Scientist: The target is an EthD family reductase from Actinomycetota: MSKEPQTFAKWVVIWNLPPDTDVEAWEEWYWGHHVPLAIKMPGQVKYTVSKVEHVMYGAGYYRIAEQFFPDMDTLLASINSPEGKAVADDAGEFVVDLQLLASVETDVALDN

The starting minibinder is: MPRRNARGDRFDGLYPESIDLPDGSILYVFTILIRDADGKLWVNIVIYDSATRKWYETEAEIPQ

Predicted structure:
């Protein structure tokens, strides 16, 4: 029998950059300003950001951010905190095609 | 997620709120502003009820 997998609530944010964005300047802002705000959101147990290197097929995105919480209540309380509101206020004009997903993450055990 | 296609609409803000209920549970309320290609403003309201763990949502066009 497989062990029961651990689950988390996960806030998933996916976006593109506006046309004609200075990508280097955007990345300096992202790491220097936005990420420090996002780190302060309470209750996170993990925070990862990725950069899409190549779109193999379909509609593409520039980056994916994922924040992991013990449960949905903790995730939603974090978004509703002063820190979460500051993050939401910071993002809007620098991204396009924004996706905001509140999801349940299951850590599936692998057969290694 | 709102019914609107995020690729065709401009995201215009996420405004989180919460309401503490007398029984100690919380309604998490999210106002999402969307501007479509014609300049019309739409509002999606997304609610999570912590007591039942159920999601509710509705959508409205804001008249000019």
């Amino acid at each position: 029998m497989s062990k029961e997998p651990q689950t988390f609530a996960k806030w998933v944010v996916i976006w593109n950059l506006p046309p004609d964005t200075d990508v280097e300047a955007w990345e300096e802002w992202y790491w220097g300003h936005h990420v420090p705000l996002a780190i302060k959101m309470p209750g996170q147990v993990k925070y990862t950001v990725s950069k899409v290197e190549h779109v193999m097929y379909g509609a593409g995105y520039y980056r994916i951010a994922e924040q992991f919480f013990p449960d949905m209540d903790t995730l939603l309380a974090s978004i509703n905190s002063p820190e979460g509101k500051a993050v939401a206020d910071d993002a809007g004009e620098f991204v396009v095609d924004l996706q905001l997903l509140a999801s349940v993450e299951t850590d599936v055990a692998l057969d290694n | 997620m709102p019914r609107r296609n995020a690729r065709g609409d401009r995201f215009d803000g996420l405004y989180p709120e919460s309401i503490d209920l007398p029984d100690g549970s919380i309604l998490y309320v999210f106002t999402i502003l969307i501007r479509d290609a014609d300049g019309k403003l739409w509002v999606n309201i997304v609610i999570y009820d912590s007591a039942t763990r159920k999601w509710y949502e509705t959508e409205a066009e804001i008249p000019q």

The structures and outcomes we discuss are computed from a model, plausible but not verified by measurement.

Will changing the binder's serine 18 to valine and tyrosine 28 to alanine let it engage the target more strongly?

Colleague: No, far less strongly, the model predicts. In the first strand, Ser18 hydrogen-bonds to target Asn80 through a backbone contact, while Tyr28, in the second, rests against target Leu76 and Ala77. The mutant has no reliable placement. Losing the ring probably uncovers that helical patch, though valine may also contribute.

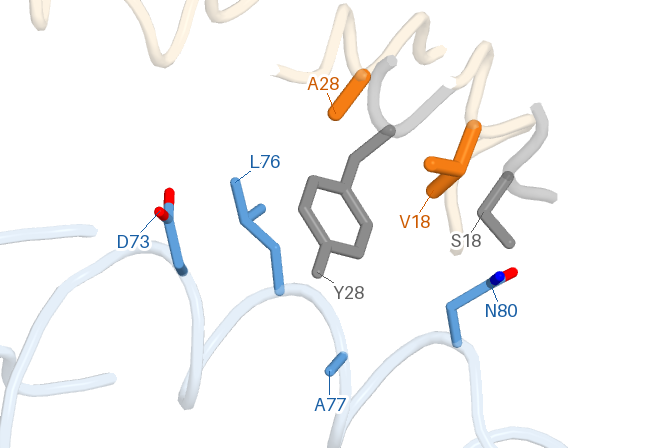
Tyrosine 28 to alanine and serine 18 to valine near target Leu76, Ala77 and Asn80, with old side chains gray, new ones orange and target residues blue. These views use one predicted model apiece and draw its polar contacts as dashes; the discussion ignores those that don't recur across predictions.

Scientist: Does a mutant with arginine 7 to tyrosine and phenylalanine 11 to leucine gain or lose affinity?

Colleague: It loses a great deal of predicted affinity. Loop residue Arg7 forms a salt bridge with target Asp97, and first-strand Phe11 lies against target Leu98 and Leu100. No dependable complex emerges. Tyrosine cannot supply arginine's charge, a plausible cause, although this pair cannot separate the two effects.

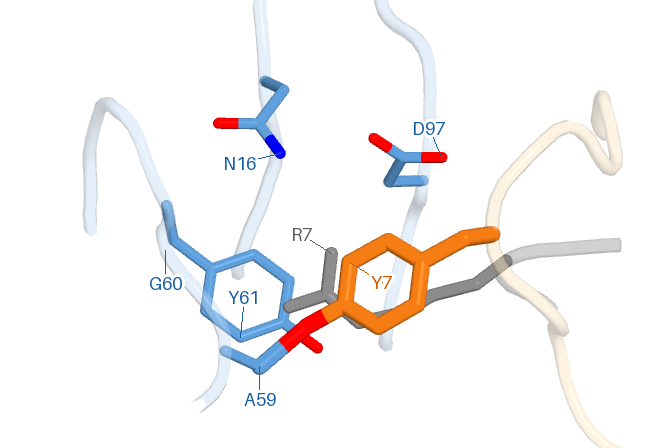
Arginine 7 to tyrosine beside target Ala59, Gly60 and Asp97.

Scientist: Would proline 16 to asparagine with phenylalanine 30 to aspartate raise or lower binding?

Colleague: Lower it sharply, by the prediction, leaving no trustworthy pose. First-strand Pro16 nestles against target Ile79, Asn80 and Lys85, and second-strand Phe30 covers target Leu76 and Ile79. Burying polar groups, especially a charge, against this largely greasy surface is probably costly.

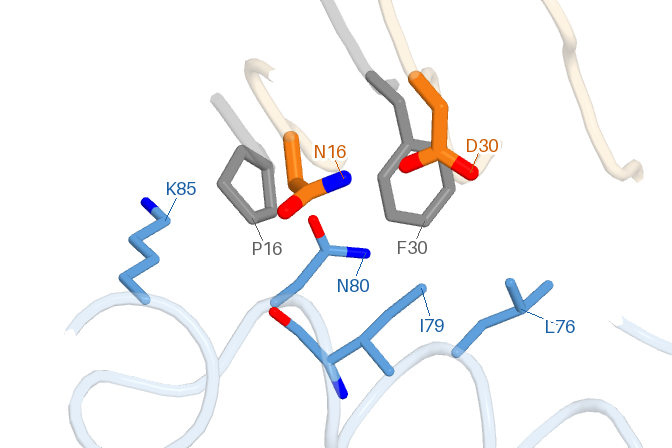
Proline 16 to asparagine and phenylalanine 30 to aspartate near target Leu76, Ile79, Asn80 and Lys85.

Scientist: Will isoleucine 26 to threonine and leucine 33 to phenylalanine strengthen engagement?

Colleague: No, predicted binding is about as strong. Neither second-strand position touches the target consistently, before or after, which may explain the tolerance. The starting design remains the current lead.

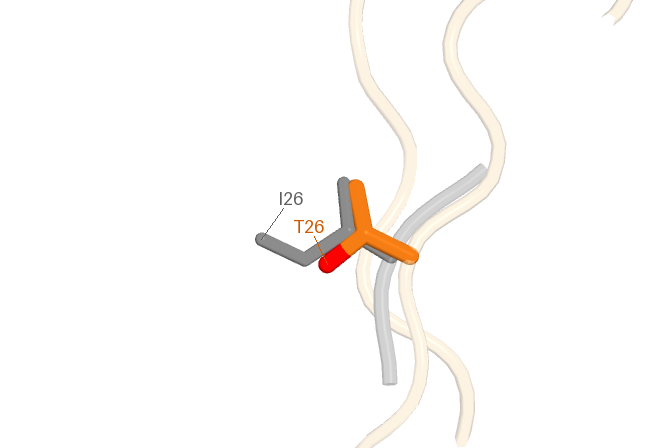
Isoleucine 26 to threonine, with no target residue close enough to draw.

Scientist: How does affinity respond to alanine 6 to leucine and proline 16 to tryptophan?

Colleague: The mutant is expected to lose heavily, and the model cannot place it with confidence. Ala6 sits in a loop without lasting target contact, so suspicion falls on Pro16. Tryptophan may be too bulky for its spot by target Ile79 and Lys85, and it lacks proline's backbone rigidity.

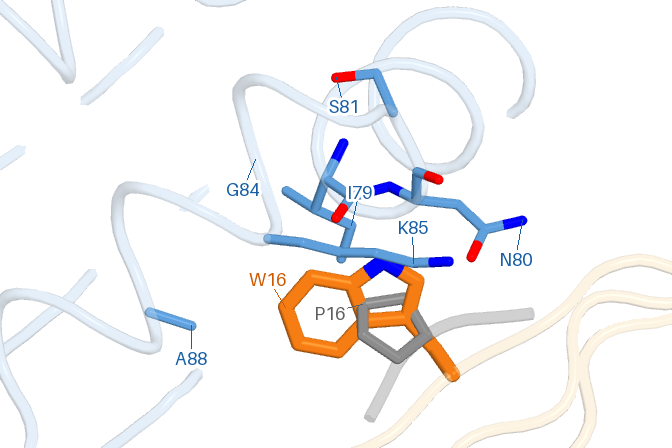
Proline 16 to tryptophan near target Ile79, Asn80, Lys85 and Ala88.

Scientist: Would aspartate 12 to valine with serine 18 to alanine move binding up or down?

Colleague: Up, most likely, and this mutant becomes the current lead. First-strand Asp12 has no stable contact, whereas Val12 leans on target Glu93, perhaps helped by removing a like charge. Ala18 only grazes target Asn80, giving up serine's hydrogen bond. Binder Gly8 and Asp9 gain backbone hydrogen bonds with target Asp97, and Asn5 reaches target Gln99, although Phe11 leaves target Leu100. Neither substitution can take sole credit.

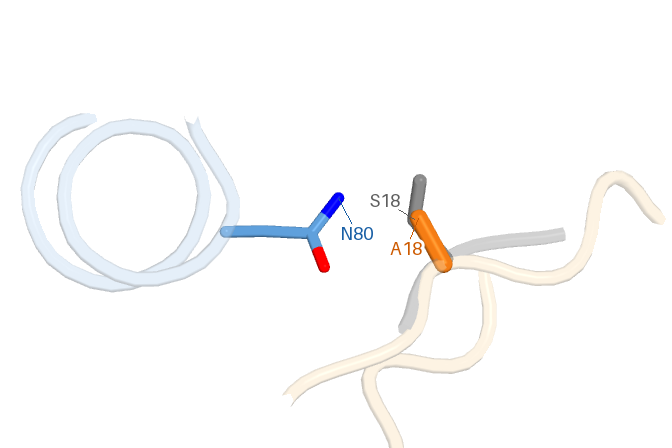
Serine 18 to alanine beside target Asn80.

Scientist: Will arginine 7 to threonine and valine 12 to asparagine give a stronger hold than the current lead?

Colleague: No, the modelled hold is weaker. Arg7 brushes target Ala59 and Asp97 in the current lead, and Val12 touches target Glu93, but neither replacement keeps a contact. The binder shifts, bringing its Tyr15 against target Lys85 while losing the Asp97 hydrogen bonds and the Gln99 contact. The original pair may help keep this stretch aligned.

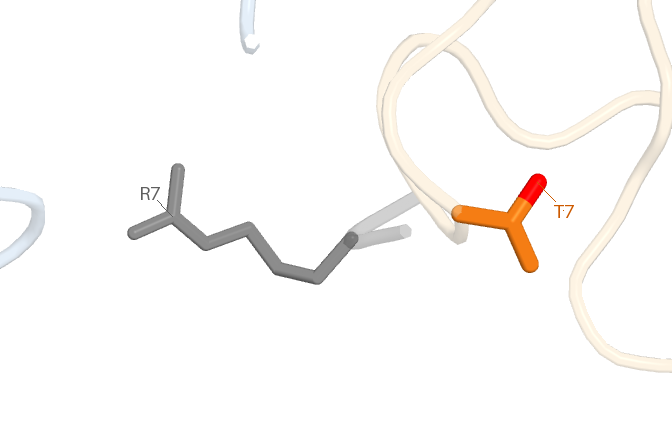
Arginine 7 to threonine, with the earlier binder superimposed on the new pose and no target residue near enough to show.

Scientist: Is affinity gained or lost with glycine 8 to arginine and proline 16 to alanine?

Colleague: It is lost, according to the model. Arg8 preserves the loop's backbone hydrogen bond to target Asp97, but Ala16 reaches only target Asn80, abandoning Ile79 and Lys85. Binder Arg35 also loses a salt bridge to target Glu93. Alanine probably fills proline's space incompletely, though Arg8 could share the blame.

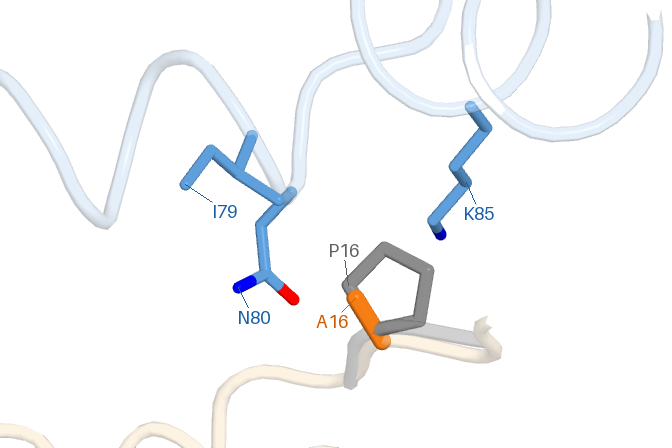
Proline 16 to alanine near target Ile79, Asn80 and Lys85.

Scientist: Would aspartate 9 to asparagine and phenylalanine 30 to leucine raise or lower binding?

Colleague: Raise it, the prediction says, making this the current lead. First-strand Asn9 keeps the backbone pairing with target Asp97 and removes a negative charge near it, possibly easing repulsion. Leu30 stays hydrophobic but merely skims target Trp11, Leu76 and Ile79. The binder's Asn5 contact and Arg35 salt bridge also disappear, so the contacts alone don't explain the gain.

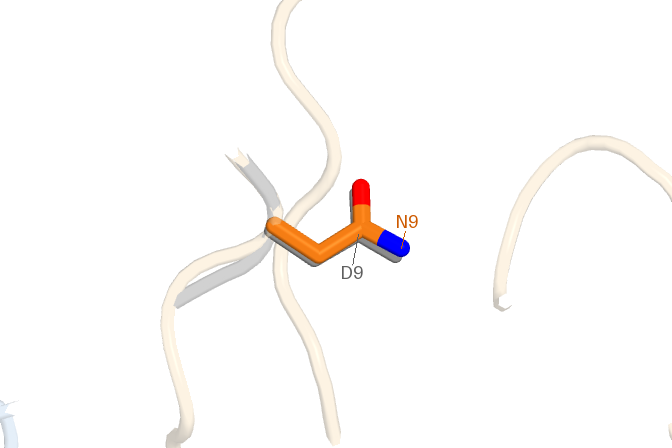
Aspartate 9 to asparagine, with no target residue within drawing range.

Scientist: Will proline 16 to lysine and tryptophan 55 to asparagine tighten the interaction?

Colleague: No, it is predicted to be much weaker, with no credible bound arrangement. Trp55, in the fourth strand, spreads across target Met72, Leu76 and Ala102, a nonpolar patch that small, polar asparagine would cover poorly. Lysine also replaces proline's compact ring with a flexible, charged chain near target Lys85. Either could be damaging.

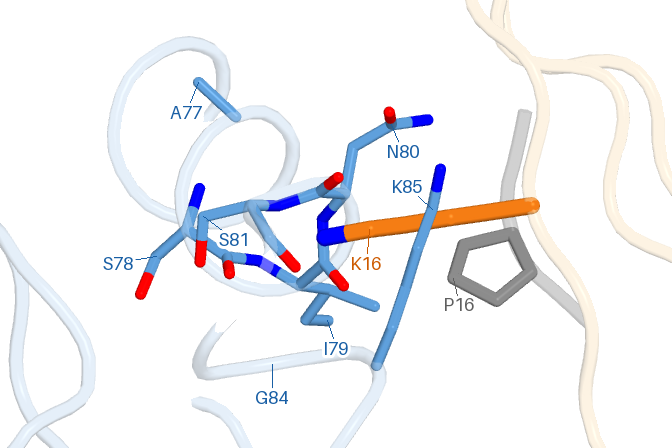
Proline 16 to lysine, overlaid on the earlier design's pose near target Ile79, Asn80 and Lys85.

Scientist: Does asparagine 9 to tyrosine with tyrosine 28 to isoleucine gain or lose affinity?

Colleague: It loses substantially in the model. Tyr9 retains the backbone bond to target Asp97, and binder Arg35 regains its salt bridge. Ile28, however, touches target Leu76 without reaching Ala77. Together with the alanine mutant, this suggests that position 28 needs a broad ring, though neither substitution is isolated.

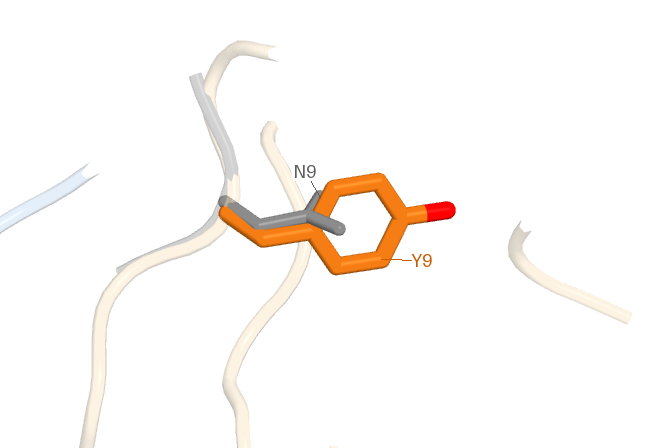
Asparagine 9 to tyrosine, with no target residue close enough to appear.

Scientist: Which way would phenylalanine 11 to tryptophan and serine 50 to alanine move binding?

Colleague: Steeply down, most likely. Phe11 now lies against target Ala91, Val95 and Leu98 and pairs with the backbone of Val95. Trp11 adds target Ala88 and Gly92 but loses that backbone bond, while loop position 50 grazes target Asp73 either way. Binder Leu14 gains target Leu100 and Ala18 bonds to target Asn80, yet the larger ring may pry the backbones apart.

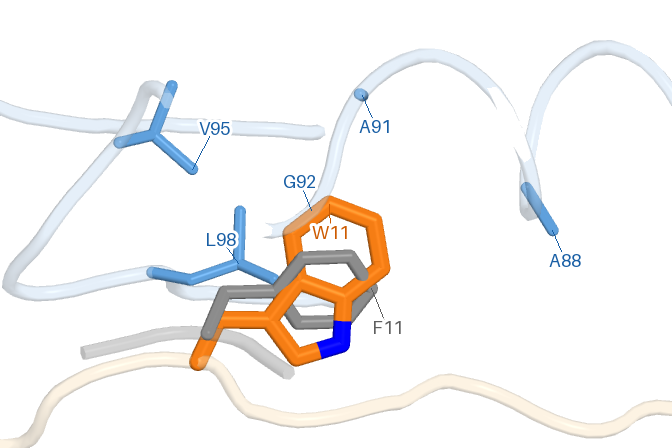
Phenylalanine 11 to tryptophan among target Ala88, Ala91, Gly92, Val95 and Leu98.

Scientist: Will leucine 14 to alanine and glutamate 17 to histidine let the binder hold more firmly?

Colleague: No, less firmly, by the computation. Both are in the first strand. Leu14 sits against target Ala88, which Ala14 scarcely reaches. His17 keeps the backbone hydrogen bond to target Asn80, and Ala18 adds another, so reduced hydrophobic packing is the likelier cause.

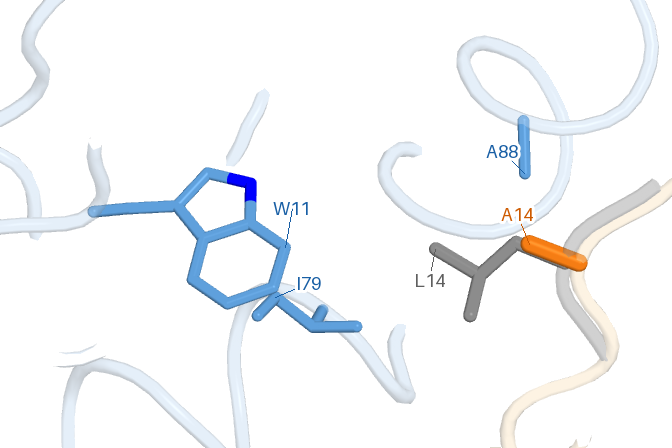
Leucine 14 to alanine near target Trp11, Ile79 and Ala88.

Scientist: Does affinity change with phenylalanine 11 to histidine and leucine 14 to methionine?

Colleague: Predicted affinity is roughly conserved. His11 keeps target Leu98 but trades the Ala91 and Val95 contacts for a hydrogen bond to the backbone of target Gly92. Met14 touches target Ala88 and Leu100, while binder Ile32 loses Leu100 and Ala18 settles against target Asn80. These exchanges may cancel, and the current lead stands.

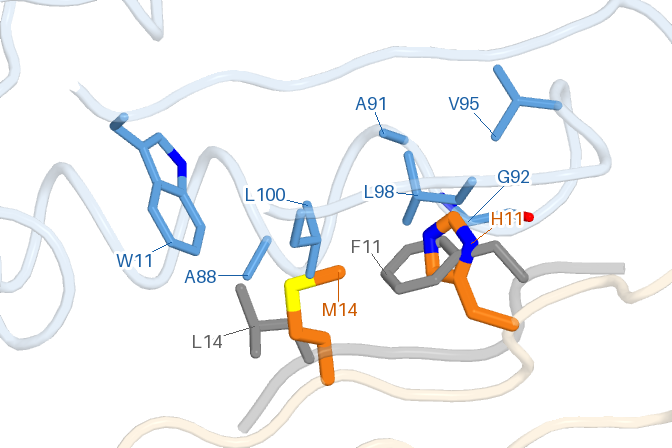
Phenylalanine 11 to histidine and leucine 14 to methionine near target Ala88, Gly92, Val95, Leu98 and Leu100.

Scientist: Would phenylalanine 11 to leucine with alanine 37 to leucine raise or lower binding?

Colleague: Raise it, the model indicates, so this becomes the current lead. Leu11 gives up target Ala91 but keeps Val95, Leu98 and the backbone pairing. Binder Leu14 gains target Leu98, Pro16 gains target Ala88, and Ala18 hydrogen-bonds to target Asn80. Loop position 37 makes no persistent contact either way, so the smaller residue at 11 probably lets the strand seat better. That also points toward Tyr7 in the earlier Leu11 mutant, although the background differs.

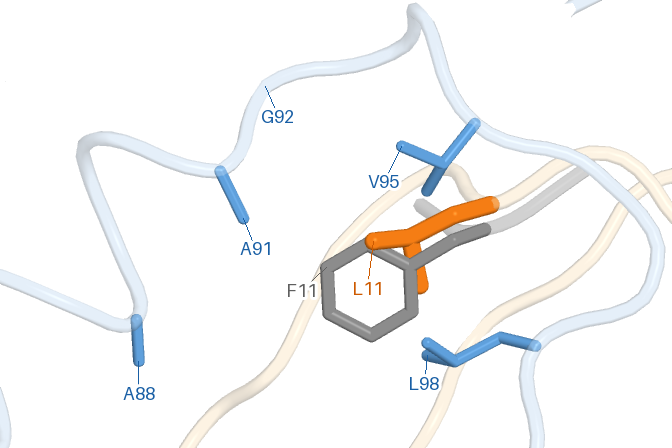
Phenylalanine 11 to leucine among target Ala91, Val95 and Leu98.

Scientist: Will leucine 11 to phenylalanine and arginine 53 to methionine strengthen binding?

Colleague: No, it is expected to weaken. Phe11 recovers target Ala91, but the contacts just gained by binder Leu14, Pro16 and Ala18 vanish. This reversal supports leucine at 11, though fourth-strand Met53 also loses arginine's faint contact with target Asp73.

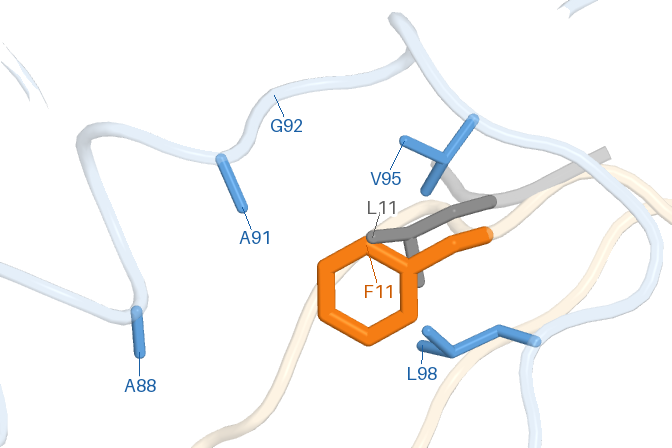
Leucine 11 to phenylalanine among target Ala91, Val95 and Leu98.

Scientist: Which design comes out best overall?

Colleague: The one carrying Asn9, Leu11, Val12, Ala18, Leu30 and Leu37. It has a confidently modelled interface and is predicted to bind far better than the start: MPRRNARGNRLVGLYPEAIDLPDGSILYVLTILIRDLDGKLWVNIVIYDSATRKWYETEAEIPQ

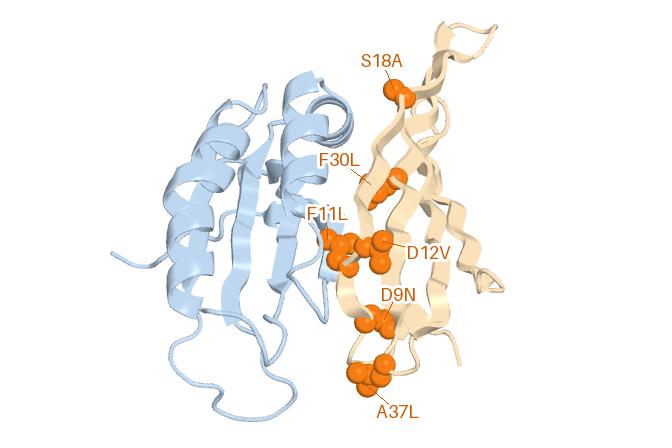
The final complex, with the target pale blue, the binder pale orange and side chains that differ from the start as orange spheres.

Scientist: What does this target want from a binder?

Colleague: The predictions favor backbone hydrogen bonds from binder positions 8, 9 and 11 to target Asp97 and Val95, and from 17 and 18 to target Asn80. Arg7 supplies a positive partner for target Asp97, while Arg10 lies against target Pro18 and Val96 and bonds to the backbone of Glu93. Uncharged Asn9 and Val12 are favored over aspartates, with a small residue at 18.

For packing, they favor medium hydrophobic side chains at 11 and 14 against target Val95, Leu98 and Ala88, proline at 16, and Ile32 against target Leu100. Aromatic Tyr28, Tyr48 and Trp55 surround target Leu76, with leucine sufficient at 30.

With the caution that every mutant pairs substitutions, the predictions argue against replacing Arg7 or Pro16, putting tryptophan at 11, shrinking 14 or 28, and placing polar residues at 30 or 55.